Reading the interface of a minibinder for endonuclease NucS

The starting design is a 71-residue minibinder modelled against endonuclease NucS from the DPANN group of archaea. It lays its first strand alongside a strand of the target and rests its second helix over the same area. All binding outcomes and structures described here come from computation, with none measured.

Target sequence: MLGLDDFRERFEQAISRNECAACFLSCEISYSGRAEAFLARGDRLIVLKADNTLQVHQPEGSAPVNYMKAGSSFSFSKLKSGALLLRCAHAREKEFLDVVVFAVHGFFSARLEDGQKLVLVGNEADMSDMIKQNPALIEDGFKPLSREEHTKVGFIDVFGYDERGNLVVVECKRYRASLAAVTQLRRYVEKIKKLRGVSKVRGVLAAPAVTKNALAHLHELGFEFVSVSPPKRLERYWKDQKSLGDF

Starting binder: MRTLRELRRIAAFNGRGWYVFVGKEFMTPDERARVRAIIAEAMRIGDADIRDVYRRIAAVVGPENVLLRVN

This is the structural model for those sequences.
Amino acid sequence: MLGLDDFRERFEQAISRNECAACFLSCEISYSGRAEAFLARGDRLIVLKADNTLQVHQPEGSAPVNYMKAGSSFSFSKLKSGALLLRCAHAREKEFLDVVVFAVHGFFSARLEDGQKLVLVGNEADMSDMIKQNPALIEDGFKPLSREEHTKVGFIDVFGYDERGNLVVVECKRYRASLAAVTQLRRYVEKIKKLRGVSKVRGVLAAPAVTKNALAHLHELGFEFVSVSPPKRLERYWKDQKSLGDF
Amino acid sequence: MRTLRELRRIAAFNGRGWYVFVGKEFMTPDERARVRAIIAEAMRIGDADIRDVYRRIAAVVGPENVLLRVN
Repeated sequence: MLGLDDFRERFEQAISRNECAACFLSCEISYSGRAEAFLARGDRLIVLKADNTLQVHQPEGSAPVNYMKAGSSFSFSKLKSGALLLRCAHAREKEFLDVVVFAVHGFFSARLEDGQKLVLVGNEADMSDMIKQNPALIEDGFKPLSREEHTKVGFIDVFGYDERGNLVVVECKRYRASLAAVTQLRRYVEKIKKLRGVSKVRGVLAAPAVTKNALAHLHELGFEFVSVSPPKRLERYWKDQKSLGDF
Repeated sequence: MRTLRELRRIAAFNGRGWYVFVGKEFMTPDERARVRAIIAEAMRIGDADIRDVYRRIAAVVGPENVLLRVN
């Protein structure tokens, strides 16, 4: 069983050797950046990648609960409690992920050389691209903005005009949309009203499904739901490039 | 970190266990500072009660703007 000092040394060695590492830890985690998030004490798999990506995995599920992208830096400090603080920082992005380590259940690292690159297929950008290529998925007469015009409002998934010339903001989700999607759509609609100096902007939520409470809130705000299924990854893989996410 | 759309998707997709999350777009700068303080205190205590952390954050930003996930 590793002590905290031994864990620190092995982690630092893995970084210096450009290794991937799997860390089985009793820890709690906080994130500050594009959100504030907290994960209370429990057992996690912390993955260090060779490019300094750090992932936080719970014991179940196919994807990390949080992560820090490549180019992050790491520092250690000892807390007064005796726990070890691992800070992962991406200073340019002003993002921080803190791991307070209470115990180390296991550690493994190795240098991995794959040599292959994968091309991402089937994400929310795929949904927005699909809708831009087939605007009728939203409604008849919907006209998305040109690429140049859309760049000015790049925070929005799909933006355009309806047949009557009203502005339409579309928020896309690949999976069942929750209340968070409705709240985000509201914020974007309000931003557009201010940017364009108009009082009426349509909000549309495009997803394969929506939760009952999200749908109710959507209608309270005067927004609309349109059921749109994302493109299948296998179709895109065969036509364009190697798939990502299935392997 | 990915875009805000990706962050929302990760939070919605990966919420197993005890987990509190508030997107930046749901907070004023003052509310964000207060949420950070709540989380910082939880980190100092260690082994914090996540339901208490959730309730304190929800009192700041409203329960509709904070995600709590449980097993």

Binder Val20, Val22 and Lys24 form backbone hydrogen bonds with target Phe38, Glu36 and Arg34, respectively. Hydrophobic side chains from the binder's second and third helices surround Phe38, while its Arg32 and Arg36 form salt bridges with Glu36. Each variant is made from the working design, the highest ranked so far, and compared with it. Mutations are always in the binder.

Glu25 to Thr is predicted to destabilize the complex. This loop glutamate only grazes target Arg34, yet the variant has no reliable pose. Losing a negative charge near an arginine may matter, but so faint a contact explains little.

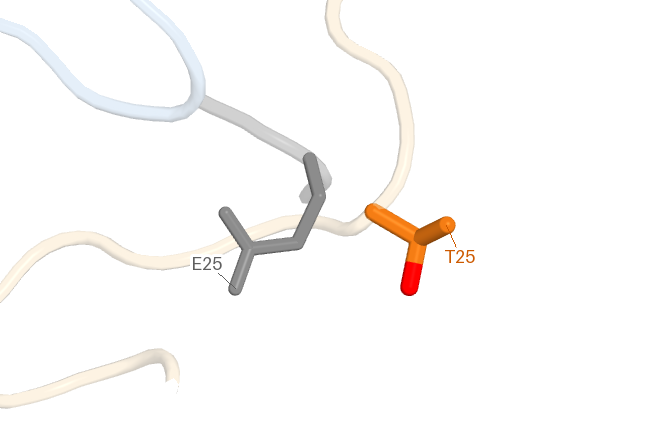
Glu25 to Thr, with the old binder overlaid on the new pose, the old side chain gray and the new orange; target residues, blue in close-ups, are too distant to appear here. In every panel, a dashed line is a polar contact in that particular model; the description keeps to bonds found in a majority of the models.

Phe26 to Trp, in the same loop, ranks lower. Phenylalanine has no lasting contact with the target, and with the larger ring the binder's placement is uncertain. The contacts do not say why.

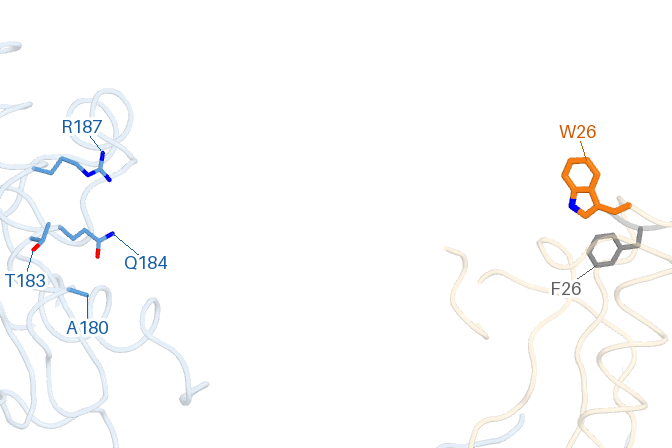
Phe26 to Trp, with target Ala180, Thr183, Gln184 and Arg187.

Asn14 to Thr together with Gly23 to Asn gives a poorer predicted binder. Loop residue Asn14 originally touches target Ala63 and hydrogen bonds to the backbone of Pro64, while Gly23, in the first strand, brushes target Arg34 and Ala35. No dependable pose emerges, and neither mutation can be blamed alone.

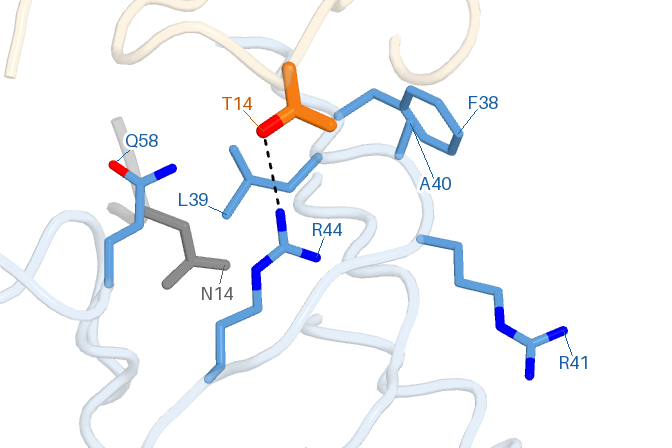
Asn14 to Thr, with the old binder overlaid on the new pose, near target Phe38, Leu39, Ala40 and Arg41.

With Arg36 to Gly, predicted binding is weaker. The arginine reaches from the second helix to hydrogen bond with target Ser32 and pair with Glu36. Glycine can do neither and tends to loosen helices, which may explain why the model cannot place this variant with confidence.

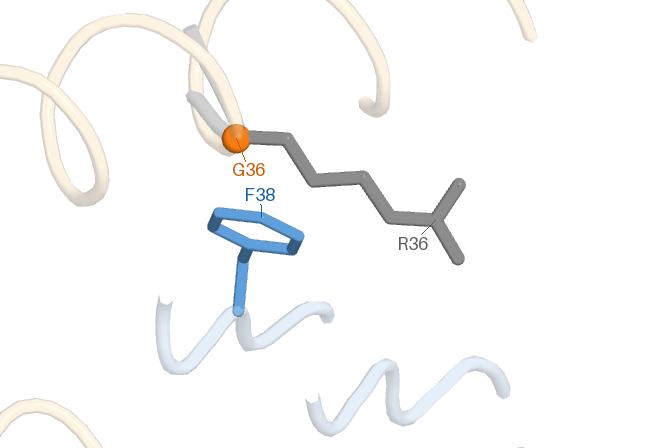
Arg36 to Gly, with the old binder overlaid on the new pose, near target Phe38.

Met43 to Arg scores about level with the working design and is not kept. From the second helix, methionine lies against target Glu28, Ile29, Ser30, Phe38, Asp98 and Val100. In a shifted pose, arginine retains the last two and forms a salt bridge with Asp98, but sits near the like charge of target Arg87. The new attraction plausibly offsets the repulsion and lost packing.

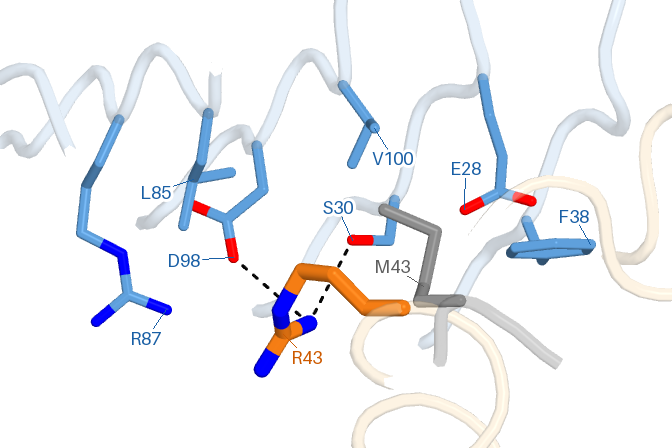
Met43 to Arg, with target residues including Phe38, Arg87, Asp98 and Val100.

Arg8 to Ile scores below the working design. This arginine in the first helix has no stable partner on the target, so direct contacts cannot account for the uncertain pose that comes with isoleucine.

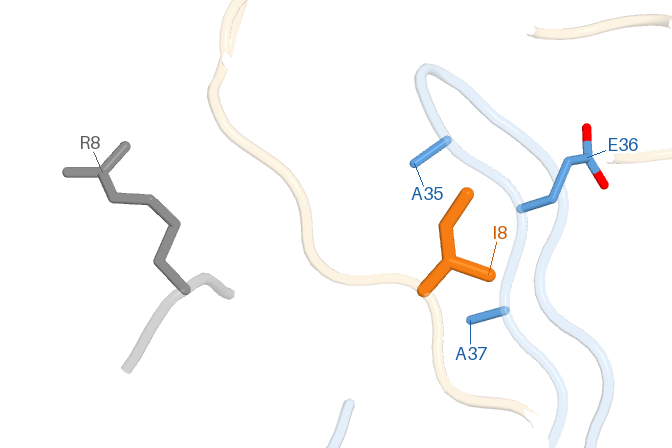
Arg8 to Ile, with the old binder overlaid on the new pose, near target Ala35, Glu36 and Ala37.

Glu64 to Tyr also ranks lower. A charged loop residue with no persistent target contact becomes aromatic, and the binder's position is left unresolved. Again the interface offers no explanation.

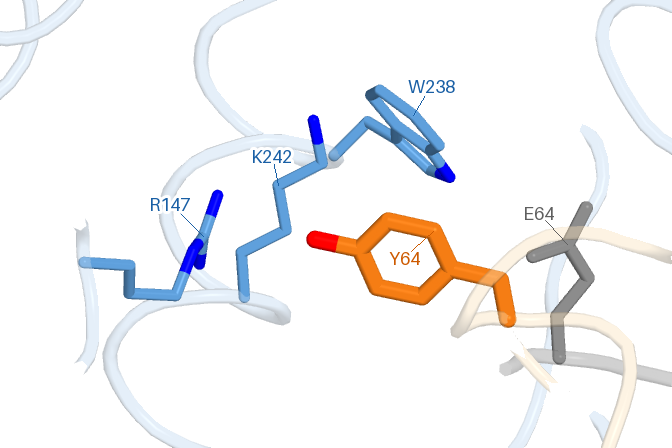
Glu64 to Tyr, with the old binder overlaid on the new pose, near target Arg147, Trp238 and Lys242.

Phe21 to Gln is predicted to stabilize the complex, and this variant becomes the working design. Both side chains rest against target Ala35 and Ala37 from the first strand. The pose shifts, and binder Lys24 stops packing against target Arg34. The two small alanines apparently need no aromatic partner, though the contacts do not reveal why glutamine does better.

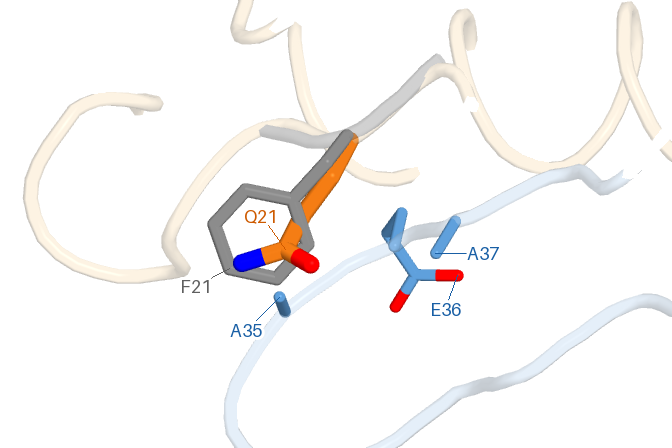
Phe21 to Gln, with target Ala35, Glu36 and Ala37.

Arg36 to Glu makes predicted binding far weaker. In the working design, the arginine still leans on target Glu36, whereas the variant has no trustworthy pose. Both glycine and glutamate remove a positive charge beside this target acid, and glutamate probably adds repulsion.

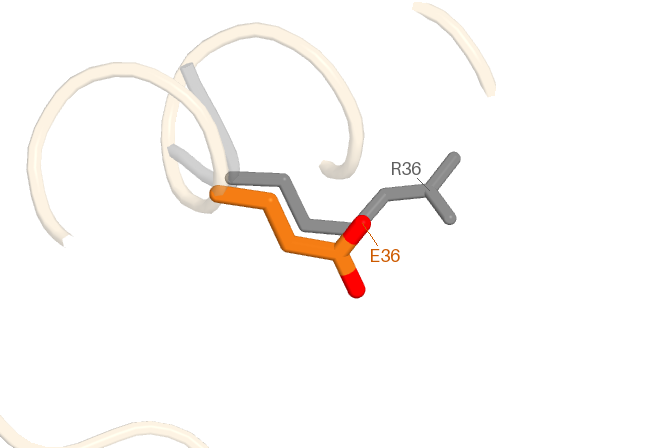
Arg36 to Glu, with the old binder overlaid on the new pose and no target residue within drawing range.

Met27 to Ser yields a much poorer predicted binder. The loop methionine lies against target Glu36, and with serine the binder cannot be placed reliably. A short polar side chain probably cannot provide the same cover.

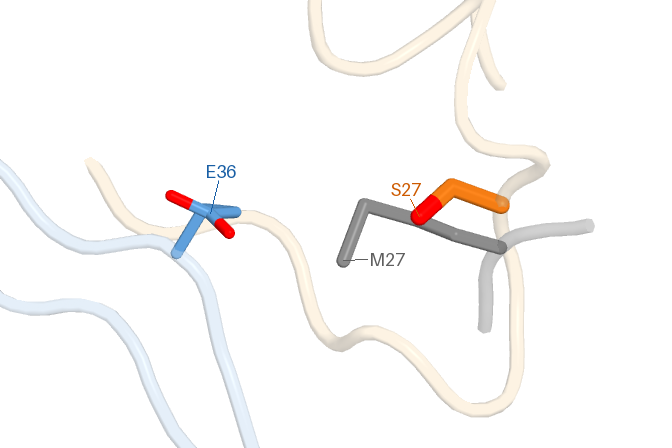
Met27 to Ser, with target Glu36.

Val22 to Trp ranks far lower. Valine pairs its backbone with target Glu36, and its compact, branched shape favors a strand. The variant's pose is uncertain, perhaps because the bulky ring fits poorly where the strands meet.

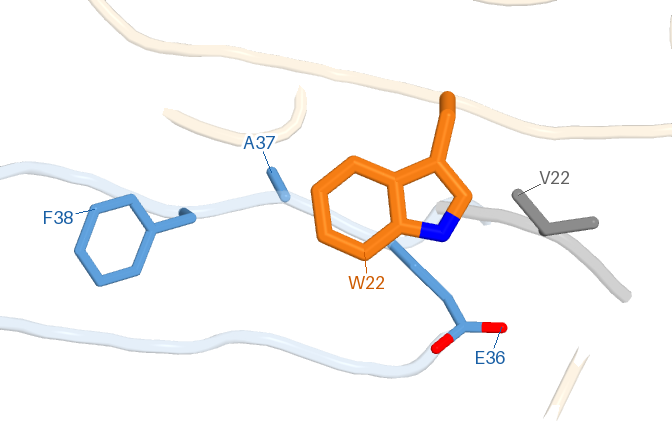
Val22 to Trp, with the old binder overlaid on the new pose, near target Glu36, Ala37 and Phe38.

Val22 to Arg is predicted to destabilize the complex severely, again leaving no credible pose. A positive charge might seem to suit target Glu36, but the contact here runs through the backbone. Together, the two substitutions suggest that this position needs a small, strand-favoring residue.

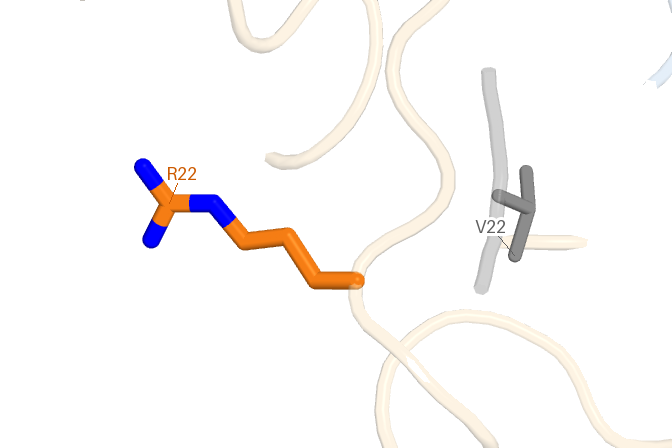
Val22 to Arg, with the old binder overlaid on the new pose and no target residue within drawing range.

Gly23 to Ile with Asp47 to Ala leaves predicted binding about unchanged, and neither is carried forward. Position 23 still skims target Arg34 and Ala35, while loop position 47 keeps a faint contact with target Glu28 and loses one with Arg41. As the pose shifts, binder Tyr19 and Lys24 gain packing against target Asn66 and Arg34, and binder Arg69 hydrogen bonds to the backbone of target Val65. Added contacts evidently need not improve the ranking.

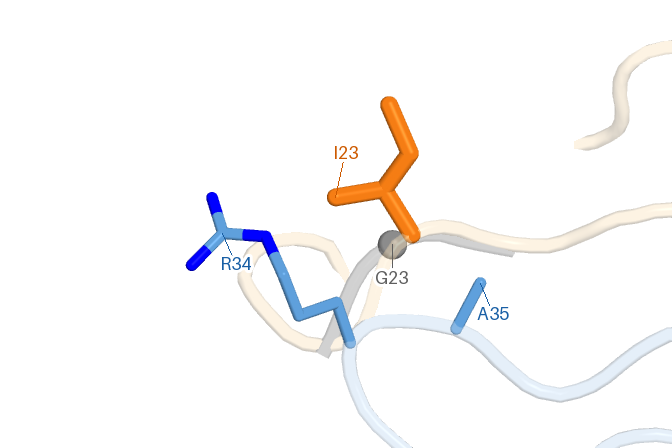
Gly23 to Ile, with the old binder overlaid on the new pose, near target Arg34 and Ala35.

Trp18 to Asp scores above the working design and replaces it. Either residue, in the loop before the first strand, makes a backbone hydrogen bond with target Ala40. The differences lie elsewhere in a shifted pose: binder Ala12 now meets target Tyr31 and hydrogen bonds through its backbone to Asn66. Meanwhile, binder Tyr19 leaves target Ala37 and Val65, and binder Gln21 leaves target Ala35. Aspartate suits turns, so it may help the loop settle differently against the target.

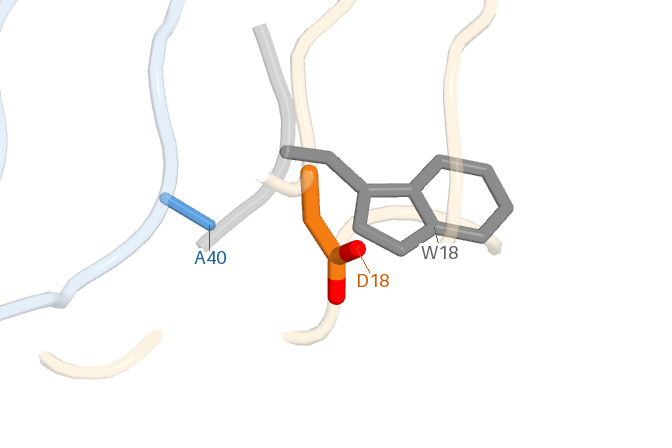
Trp18 to Asp, with target Ala40.

With Ile10 to Lys and Asn14 to Lys, predicted binding is stronger, and both join the working design. Before and after, position 10 in the first helix grazes target Arg34 and Ala35, and position 14 pairs its backbone with target Val65. New packing joins binder Ala12, Phe13 and Asp47 to target Arg34, Tyr31 and Phe102, respectively. Binder Ala11 and Ala12 lose backbone hydrogen bonds to target Arg34 and Asn66, and binder Ala42 parts from target Phe38. The benefit may come from this repacking, but it cannot be assigned to either lysine.

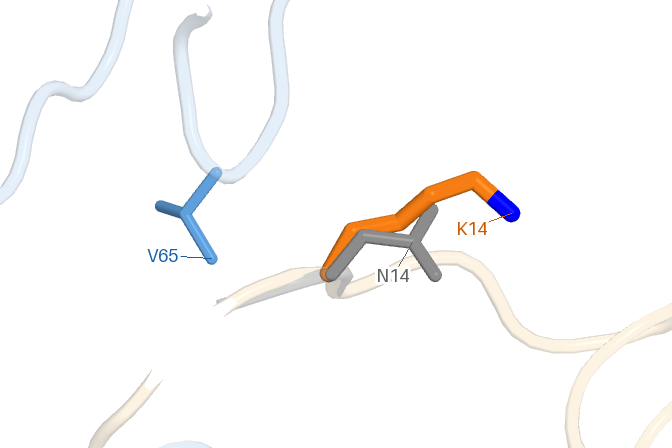
Asn14 to Lys, with target Val65.

Val20 to Leu with Arg36 to His ranks lower and is set aside. Leucine preserves the strand's backbone bond and packing with target Phe38. Histidine touches and hydrogen bonds to target Glu36, but lacks arginine's salt bridge and its bond to Ser32. Binder Ala12 and Lys24 also lose packing against target Arg34, as does binder Ala48 against Phe38. The lost positive charge fits the other results at position 36, although leucine may contribute.

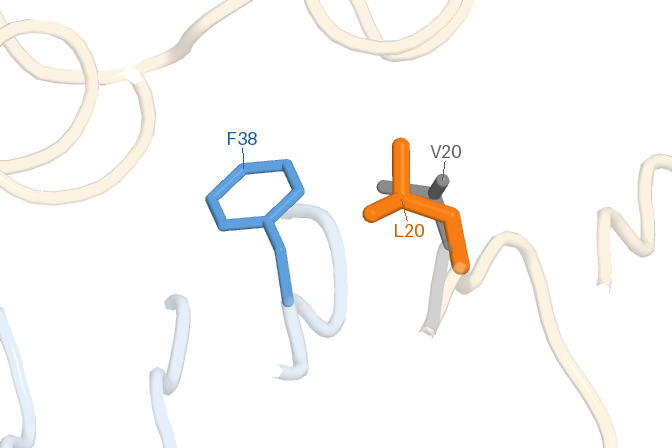
Val20 to Leu, with target Phe38.

The best design overall carries Ile10 to Lys, Asn14 to Lys, Trp18 to Asp and Phe21 to Gln. It is a far better predicted binder than the start, with a confidently modelled interface.

Final binder: MRTLRELRRKAAFKGRGDYVQVGKEFMTPDERARVRAIIAEAMRIGDADIRDVYRRIAAVVGPENVLLRVN

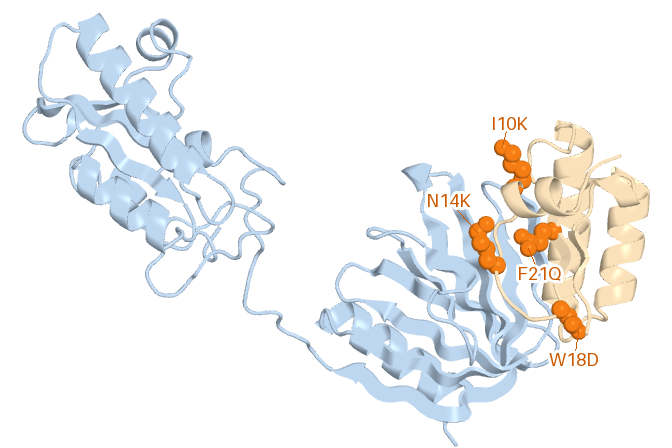
The whole final complex, with the target pale blue, the binder pale orange and side chains that differ from the start as orange spheres.

Against this target, the predictions favor a binder whose positions 18, 20, 22 and 24 pair their backbones with target Ala40, Phe38, Glu36 and Arg34. Along this stretch they prefer aspartate to tryptophan at 18, glutamine to phenylalanine at 21, and compact valine at 22. Lysines at 10 and 14 are favored as a pair, with binder Phe13 nestled among target Ile29, Tyr31, Leu39 and Val65.

In the favored model, target Phe38 has hydrophobic cover from binder Val20, Ile39, Met43, Ile50 and Val53, while target Glu36 gets positive partners in binder Arg32 and Arg36 and packing from the long side chain of Met27. Several of these roles rest on modelled contacts alone. The clearest things to avoid, by these predictions, are large side chains at binder position 22, a short polar one at 27, and loss or reversal of the positive charge at 36.